# Minibinder mutants against a Sphingopyxis TonB C-terminal domain-containing protein

The target was a TonB C-terminal domain-containing protein from an unclassified Sphingopyxis.

Target sequence: MKSGAILMAGMLALMATPGAAQSLAQAPVPKGIPNTWIDIMGAPQEMQDRLIGQRRDIRFTLAVGATGRPTGCTHNGSDALGRDVGALTCEQAMRRARFTPAADAAGNPVAGQWSGRAVWCYGDSCLHR

Starting binder sequence: QKPPFVYFLVESKEDKKKVVKASKEEYPEYKELFEEIYKKTKENNELFSYYLNLLLKYIKNKR

Co-folded model of the target and the binder:
């Protein structure tokens, strides 16, 4: 008599053990000074005016290729102004950000991620207290 | 002067040290100013990040 169902359950446990992909020894490291990637002058004057009395704290994540260049960007801007300054954050970071890429345990460059926060503000809204 | 502004928020002591080190290496003629910003503001993430970015913007515009 053959019992194939038990063998299938055992094979599901196998995929979690051998060849586990946790091999990153190093996350991507920004080259230079990340604070210089984003510039208010990259925003149109109309958008700069929309910041009056406003503040947006944009969290963004760059996908970083094995070359150390960004390959994608997402952000958490959720209202009209937040989506617009989030898009500008990503556009400028995609153009200017450079990294030492992530590395696996053997030291080979691999894709990775890097996250930052950009605060868009105007005058007094730039600092709390 | 109160222009619109954007700056990266640096949230950990380790990251503040890293960015100050990188800034001093890139702009050694401003080393003492970067050190002063760190010394005076290291306990306030927002204040540190704001003044660091102001100095970096000043340096870029001076050239």

All structures and binding outcomes here were predicted in silico by modelling the interface, not measured.

## The binder's strand and the patch around target C126

The first mutant carried L9A. In the starting design, the initial reference, binder L9 lay just past the first strand, packed against target R117 and shared a backbone hydrogen bond with it. Predicted binding was much weaker. The model could not place this mutant reliably. Alanine can still make the backbone bond, so the likelier loss was the nonpolar bulk that rested on the arginine.

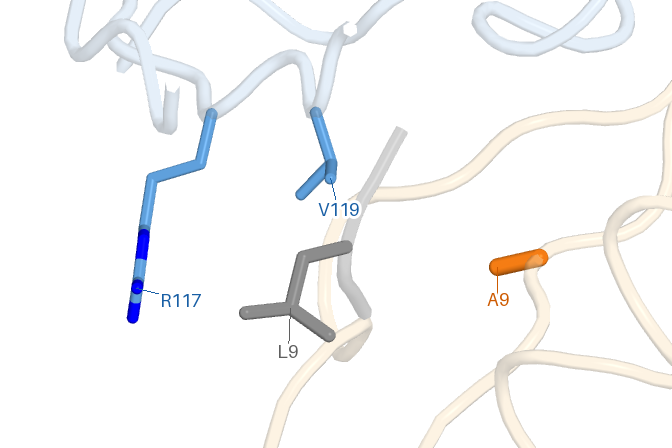
Binder L9A, overlaid on the reference pose, with the old side chain in gray, the new one in orange and target R117 and V119 in blue. Each close-up shows one of several predicted models, with close polar atoms joined by dashes; the description keeps to bonds found in a majority of the models.

The next mutant combined P4N and Y7I, both in the binder's strand. P4 had rested on target I40, Q48 and Y122. Y7 had paired with the backbone of target V119, packed on V119 and C121, and hydrogen-bonded to the backbone of C126. The pair weakened predicted binding. N4 touched only target Y122, while I7 kept the strand pairing and lay against target C121 and C126 without the tyrosine's hydrogen bond. Either loss could have been responsible.

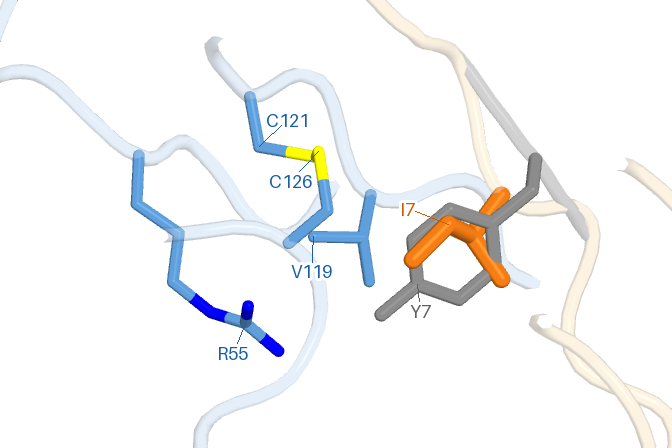
Binder Y7I with target R55, V119, C121 and C126.

Y50H changed a tyrosine in the binder's third helix that packed on target C126 and L127. Binding was predicted to be far weaker. H50 reached only target L127, and binder L47 lost its own contact with that leucine. The smaller, more polar ring probably covered this hydrophobic patch poorly.

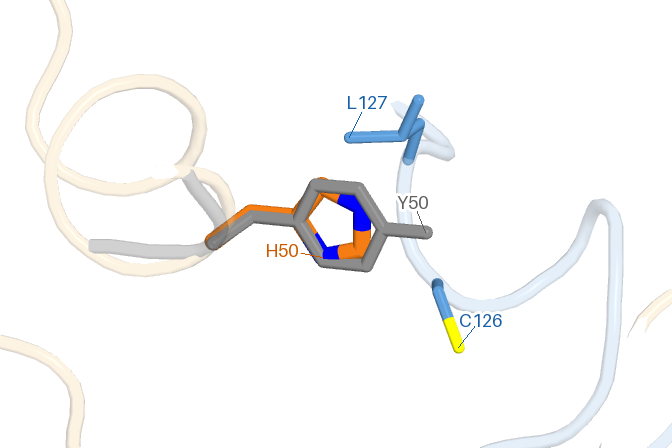
Binder Y50H with target C126 and L127.

Y7R replaced the strand tyrosine that lay over target V119 and C121 and bonded to the backbone of C126. The prediction showed much weaker binding, and no dependable arrangement of the complex emerged. Arginine may have been unsuitable because it put a flexible, positive side chain on a nonpolar surface near target R55.

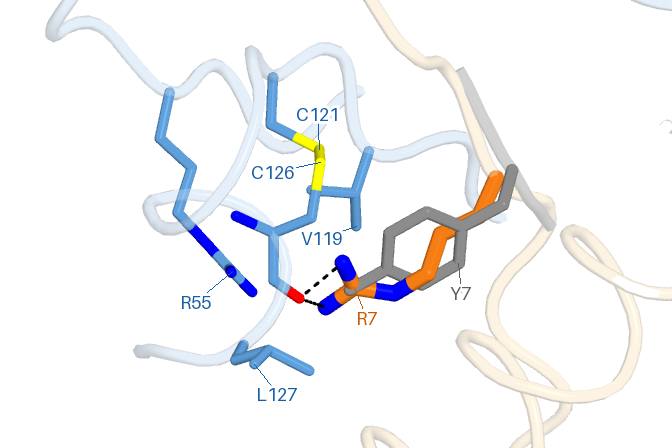
Binder Y7R with target R55, V119, C121, C126 and L127.

S23N was tested with Y50D. Binder S23, in the first helix, had only grazed target I33, whereas Y50 had covered target C126 and L127. Predicted binding became far weaker, and the mutant's position on the target was uncertain. Given the histidine result, a short, charged residue at binder position 50 was the likelier cause, although S23N may have contributed.

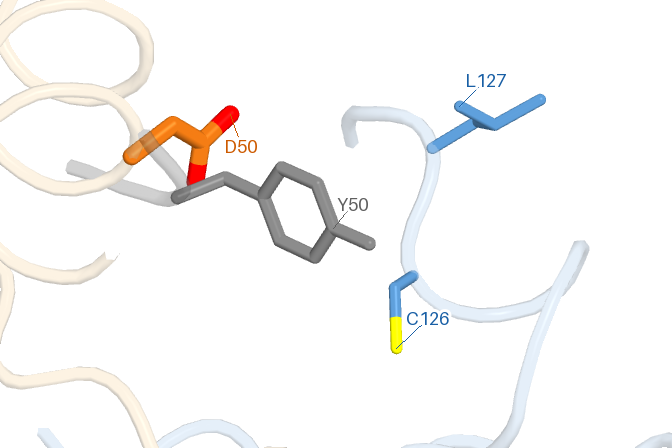
Binder Y50D with target C126 and L127.

## Side chains flanking the strand

Another mutant paired V6A with E46K. Binder V6, in the strand, had packed against target I38, D39, I40 and W120. E46, in the third helix, had formed a salt bridge with target R55, packed on L127 and H128, and hydrogen-bonded to H128. Together the mutations gave much weaker predicted binding. A6 retained only target I40 and W120, and K46 exchanged all of the glutamate's contacts for a positive charge near target R55. Poorer packing and charge repulsion were both plausible causes.

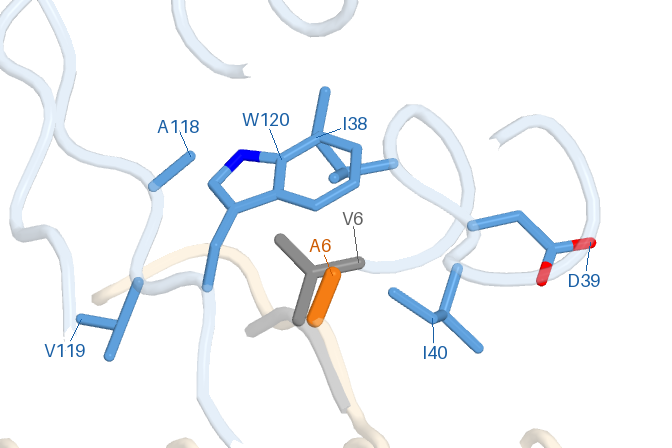
Binder V6A with target I38, D39, I40, A118, V119 and W120.

L9D placed an acid where the binder's leucine had packed against target R117 and bonded to its backbone. The modelled binding was far weaker. D9 kept both contacts and even added a salt bridge to the arginine, while binder E11 stopped packing on it. The contacts alone did not explain so large a drop. As with alanine, the loss of hydrophobic bulk may have mattered, and an exposed salt bridge often gains little over hydration of the separate charges.

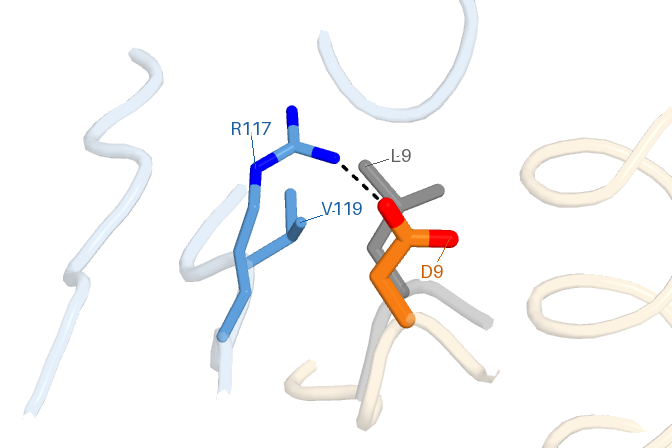
Binder L9D with target R117 and V119.

K57F altered a lysine in the binder's third helix that lay at the limit of contact with target I40. Predicted binding was essentially unchanged, and the reference was retained. F57 packed on target I40 and M41, but extra contact at this edge apparently added little.

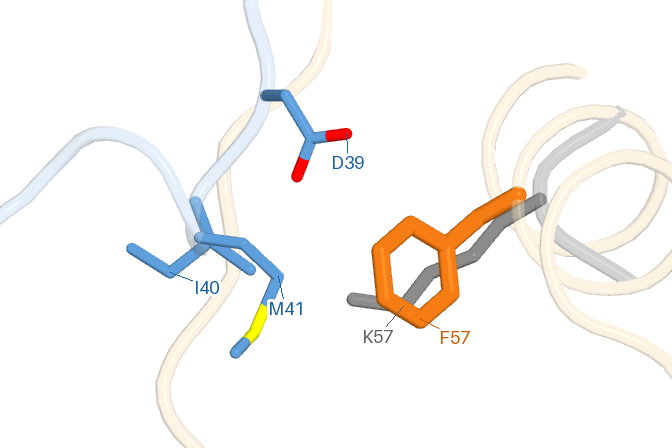
Binder K57F with target D39, I40 and M41.

A22E was then combined with E46K. Binder A22, in the first helix, had brushed target G32 and I33, and E46 had engaged target R55, L127 and H128. Much weaker binding was predicted. E22 lay against target G32, binder Y27 came away from target I33, and K46 again sat near the like-charged target R55. Two mutants with this charge reversal had now fared badly, which suggested a preference for an acid at position 46, although neither isolated it.

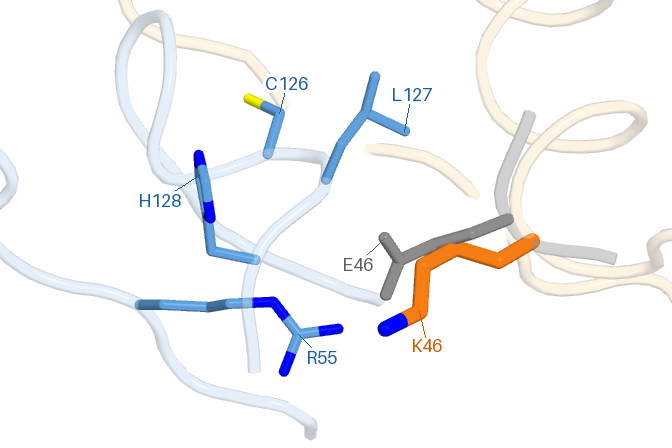
Binder E46K with target R55, C126, L127 and H128.

E11W replaced a glutamate in the loop after the binder's strand, which had packed on target R117 and formed a salt bridge with it. This left predicted binding far weaker. W11 rested on target R59 and R117, but packing against these arginines seemed a poor substitute for a complementary charge.

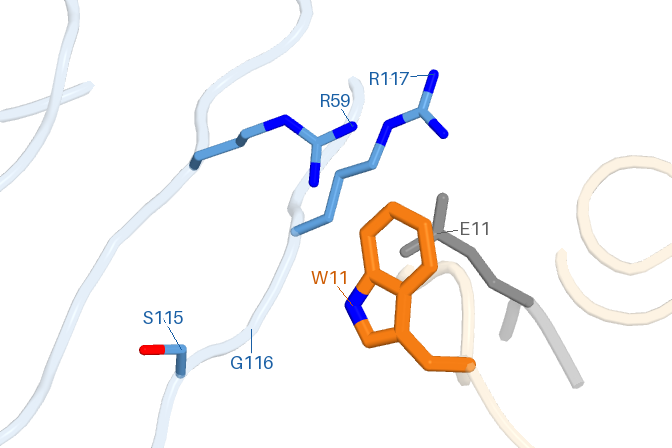
Binder E11W with target R59, S115, G116 and R117.

## Loops and helices at the rim

L9V and K57L were introduced together. Binder L9 had supplied packing and a backbone bond to target R117, while K57 had made only glancing contact with target I40. Predicted binding was stronger, and this mutant became the reference. V9 preserved both interactions, and L57 remained marginal. Elsewhere, binder K2 gained a hydrogen bond to target Y122, and binder F8 shifted toward target W114 and away from W37, I38 and A118. Valine stays hydrophobic, unlike aspartate, is bulkier than alanine and favors an extended backbone, so it may have suited the strand's end. The gain could not be assigned to either mutation alone.

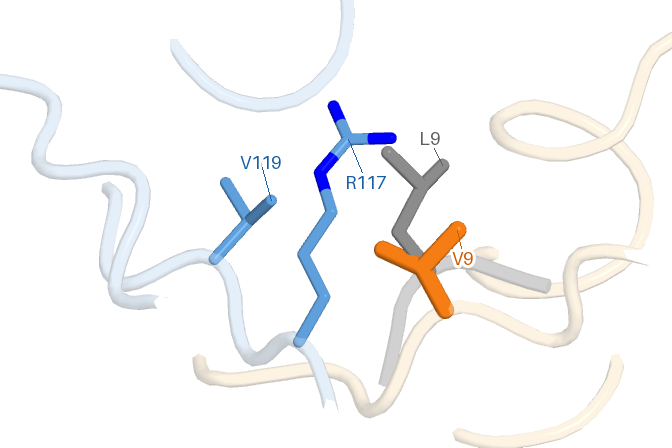
Binder L9V with target R117 and V119.

The following mutant added Q1E and K60L to this reference. Binder Q1, at the N terminus, had hydrogen-bonded to target Y122. K60, in the third helix, had formed a salt bridge with target D39 while lying near the like-charged R96. Binding was weaker in the prediction. E1 found no lasting partner, L60 only skimmed target T36, and binder L56 lost contact with target N35. Giving up the polar contacts probably outweighed any relief of repulsion from target R96.

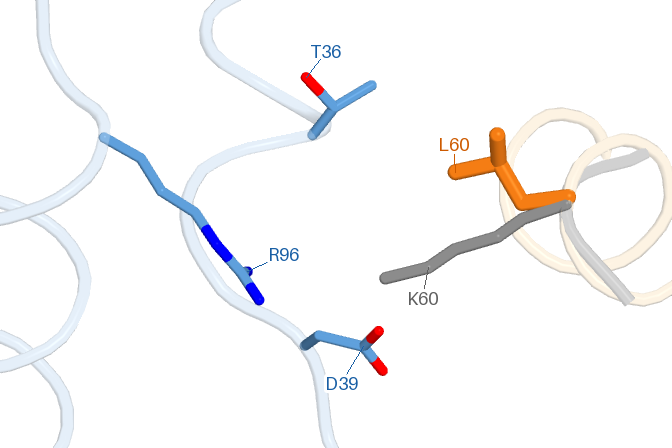
Binder K60L with target T36, D39 and R96.

F5M came with Y27F. Binder F5, in the strand, had paired with the backbone of target C121, and Y27, in a loop, had been only just in reach of target I33. The result was weaker predicted binding. M5 kept the pairing and added packing on target C126, and F27 stayed peripheral. However, binder K2 lost its hydrogen bond to target Y122, N53 its bond to the backbone of target N35, and L56 its packing on target T36. These scattered losses hinted at a shift in fit that could have come from either mutation.

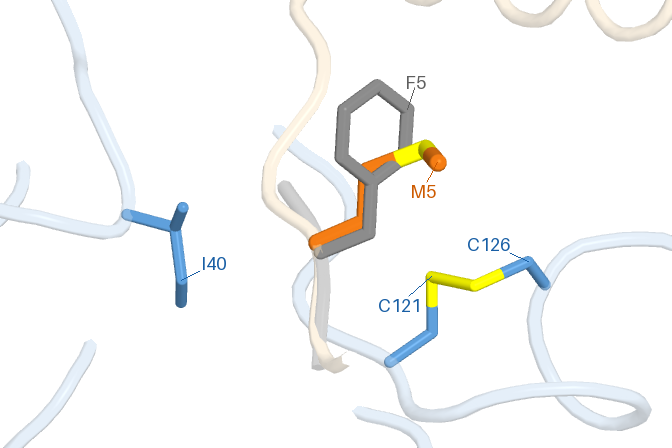
Binder F5M with target I40, C121 and C126.

E11W was tried again on the current reference, in which binder E11 formed salt bridges with both target R59 and R117. Once more, predicted binding was much weaker. W11 packed only on target R117, and both salt bridges were gone. The same result in two backgrounds supported a preference for negative charge beside these arginines.

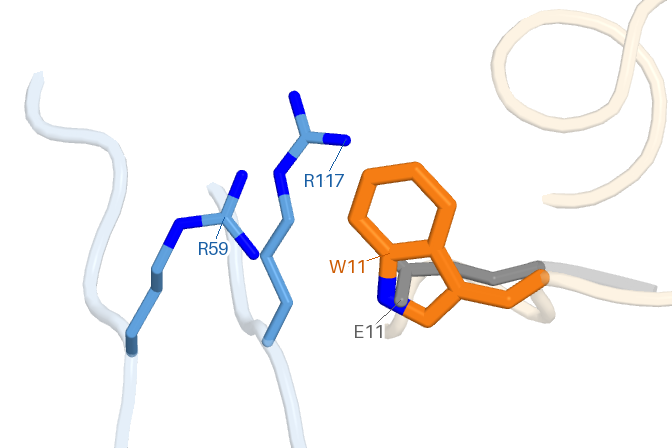
Binder E11W with target R59 and R117.

## The N-terminal loop and the strand

P3G changed the proline just before the binder's strand, which shared a backbone hydrogen bond with target G123. The mutation strengthened predicted binding and was carried into the reference. G3 kept the bond, and binder F5 gained packing on target C126, although binder K2 lost contacts with target Y122, G123 and D124. Glycine's flexibility may have let the strand settle more closely, enough to offset those losses.

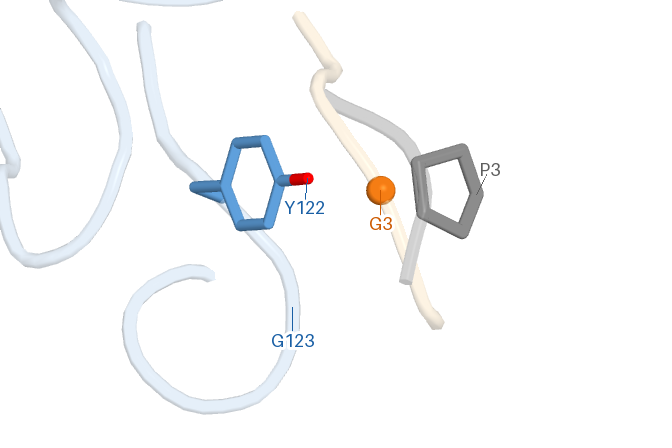
Binder P3G with target Y122 and G123.

F8L altered a binder strand residue that packed on target P34, N35, F60, W114 and G116 and hydrogen-bonded through its backbone to N35. Stronger binding was predicted, and the mutant took over as the reference. L8 kept the hydrogen bond and the packing on target P34, N35 and F60, but no longer reached W114 or G116. Binder L56 gained contact with target I33, while binder E11 lost its salt bridge to target R59 and its packing on R117. The contacts did not readily explain the gain, though a smaller hydrophobic residue may have fitted the pocket with less strain.

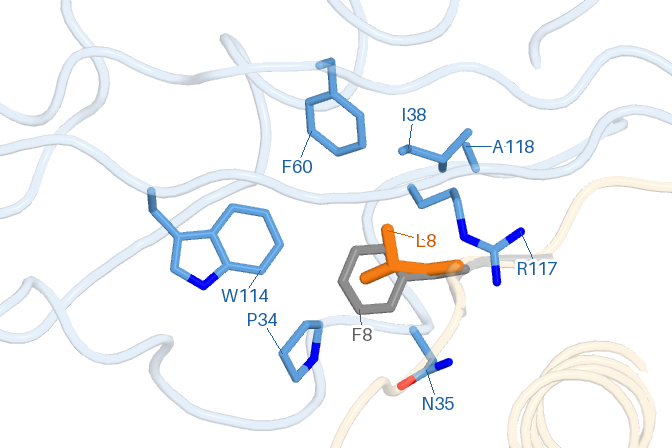
Binder F8L with target P34, N35, I38, F60, W114, R117 and A118.

F5Y added a hydroxyl to the binder phenylalanine that now packed on target C121 and C126 and paired with the backbone of C121. Predicted binding stayed about the same, so the mutation was not kept. Y5 preserved the pairing and the contact with target C126 but no longer packed on C121. Binder K2 and P4 gained packing on target Y122 and L51, respectively, while binder G3, V19 and N53 lost interactions with target G123, I33 and N35. These changes apparently balanced out.

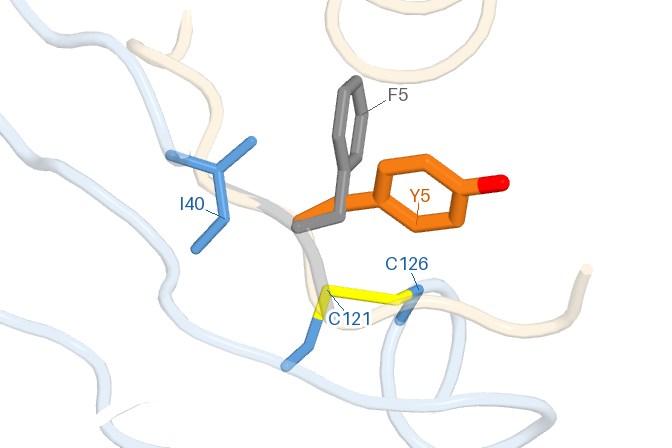
Binder F5Y with target I40, C121 and C126.

## The whole interface

The best design carried P3G, F8L, L9V and K57L, and its predicted binding was much stronger than that of the starting binder, with a confidently modelled interface.

Final binder sequence: QKGPFVYLVVESKEDKKKVVKASKEEYPEYKELFEEIYKKTKENNELFSYYLNLLLLYIKNKR

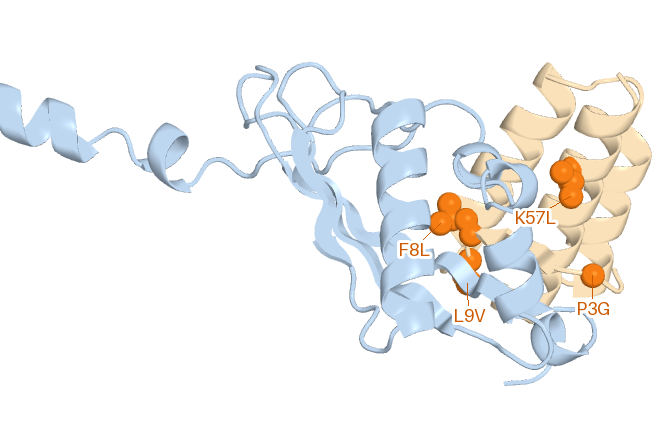
The final complex, with the target in pale blue, the binder in pale orange and the side chains that differ from the start as orange spheres.

The predictions favored a binder that laid a strand along the target's own, with backbone bonds from binder positions 5, 7 and 9 to target C121, V119 and R117. Glycine was preferred to proline at position 3, just before the strand. On one face, binder P4 and V6 packed around target I40, and leucine did better than phenylalanine at position 8, against target P34, N35 and F60. On the other, the aromatic binder residues F5, Y7 and Y50 covered the patch formed by target V119, C121, C126 and L127, with tyrosine also tolerated at position 5. Position 9 suited a branched hydrophobic residue such as valine or leucine.

Around this core, the predictions favored an acid at binder position 11, facing target R117. Evidence from double mutants also pointed to an acid at position 46, near target R55, and a lysine at position 60, near target D39. Binder L52, N53 and L56 met target N35 but were not varied.

The changes to avoid, by these predictions, were arginine at binder position 7, smaller polar residues at 50, alanine or aspartate at 9, tryptophan at 11 and probably lysine at 46. Added contacts were no guarantee of stronger predicted binding, since a new salt bridge at position 9 and extra packing at position 57 brought no benefit.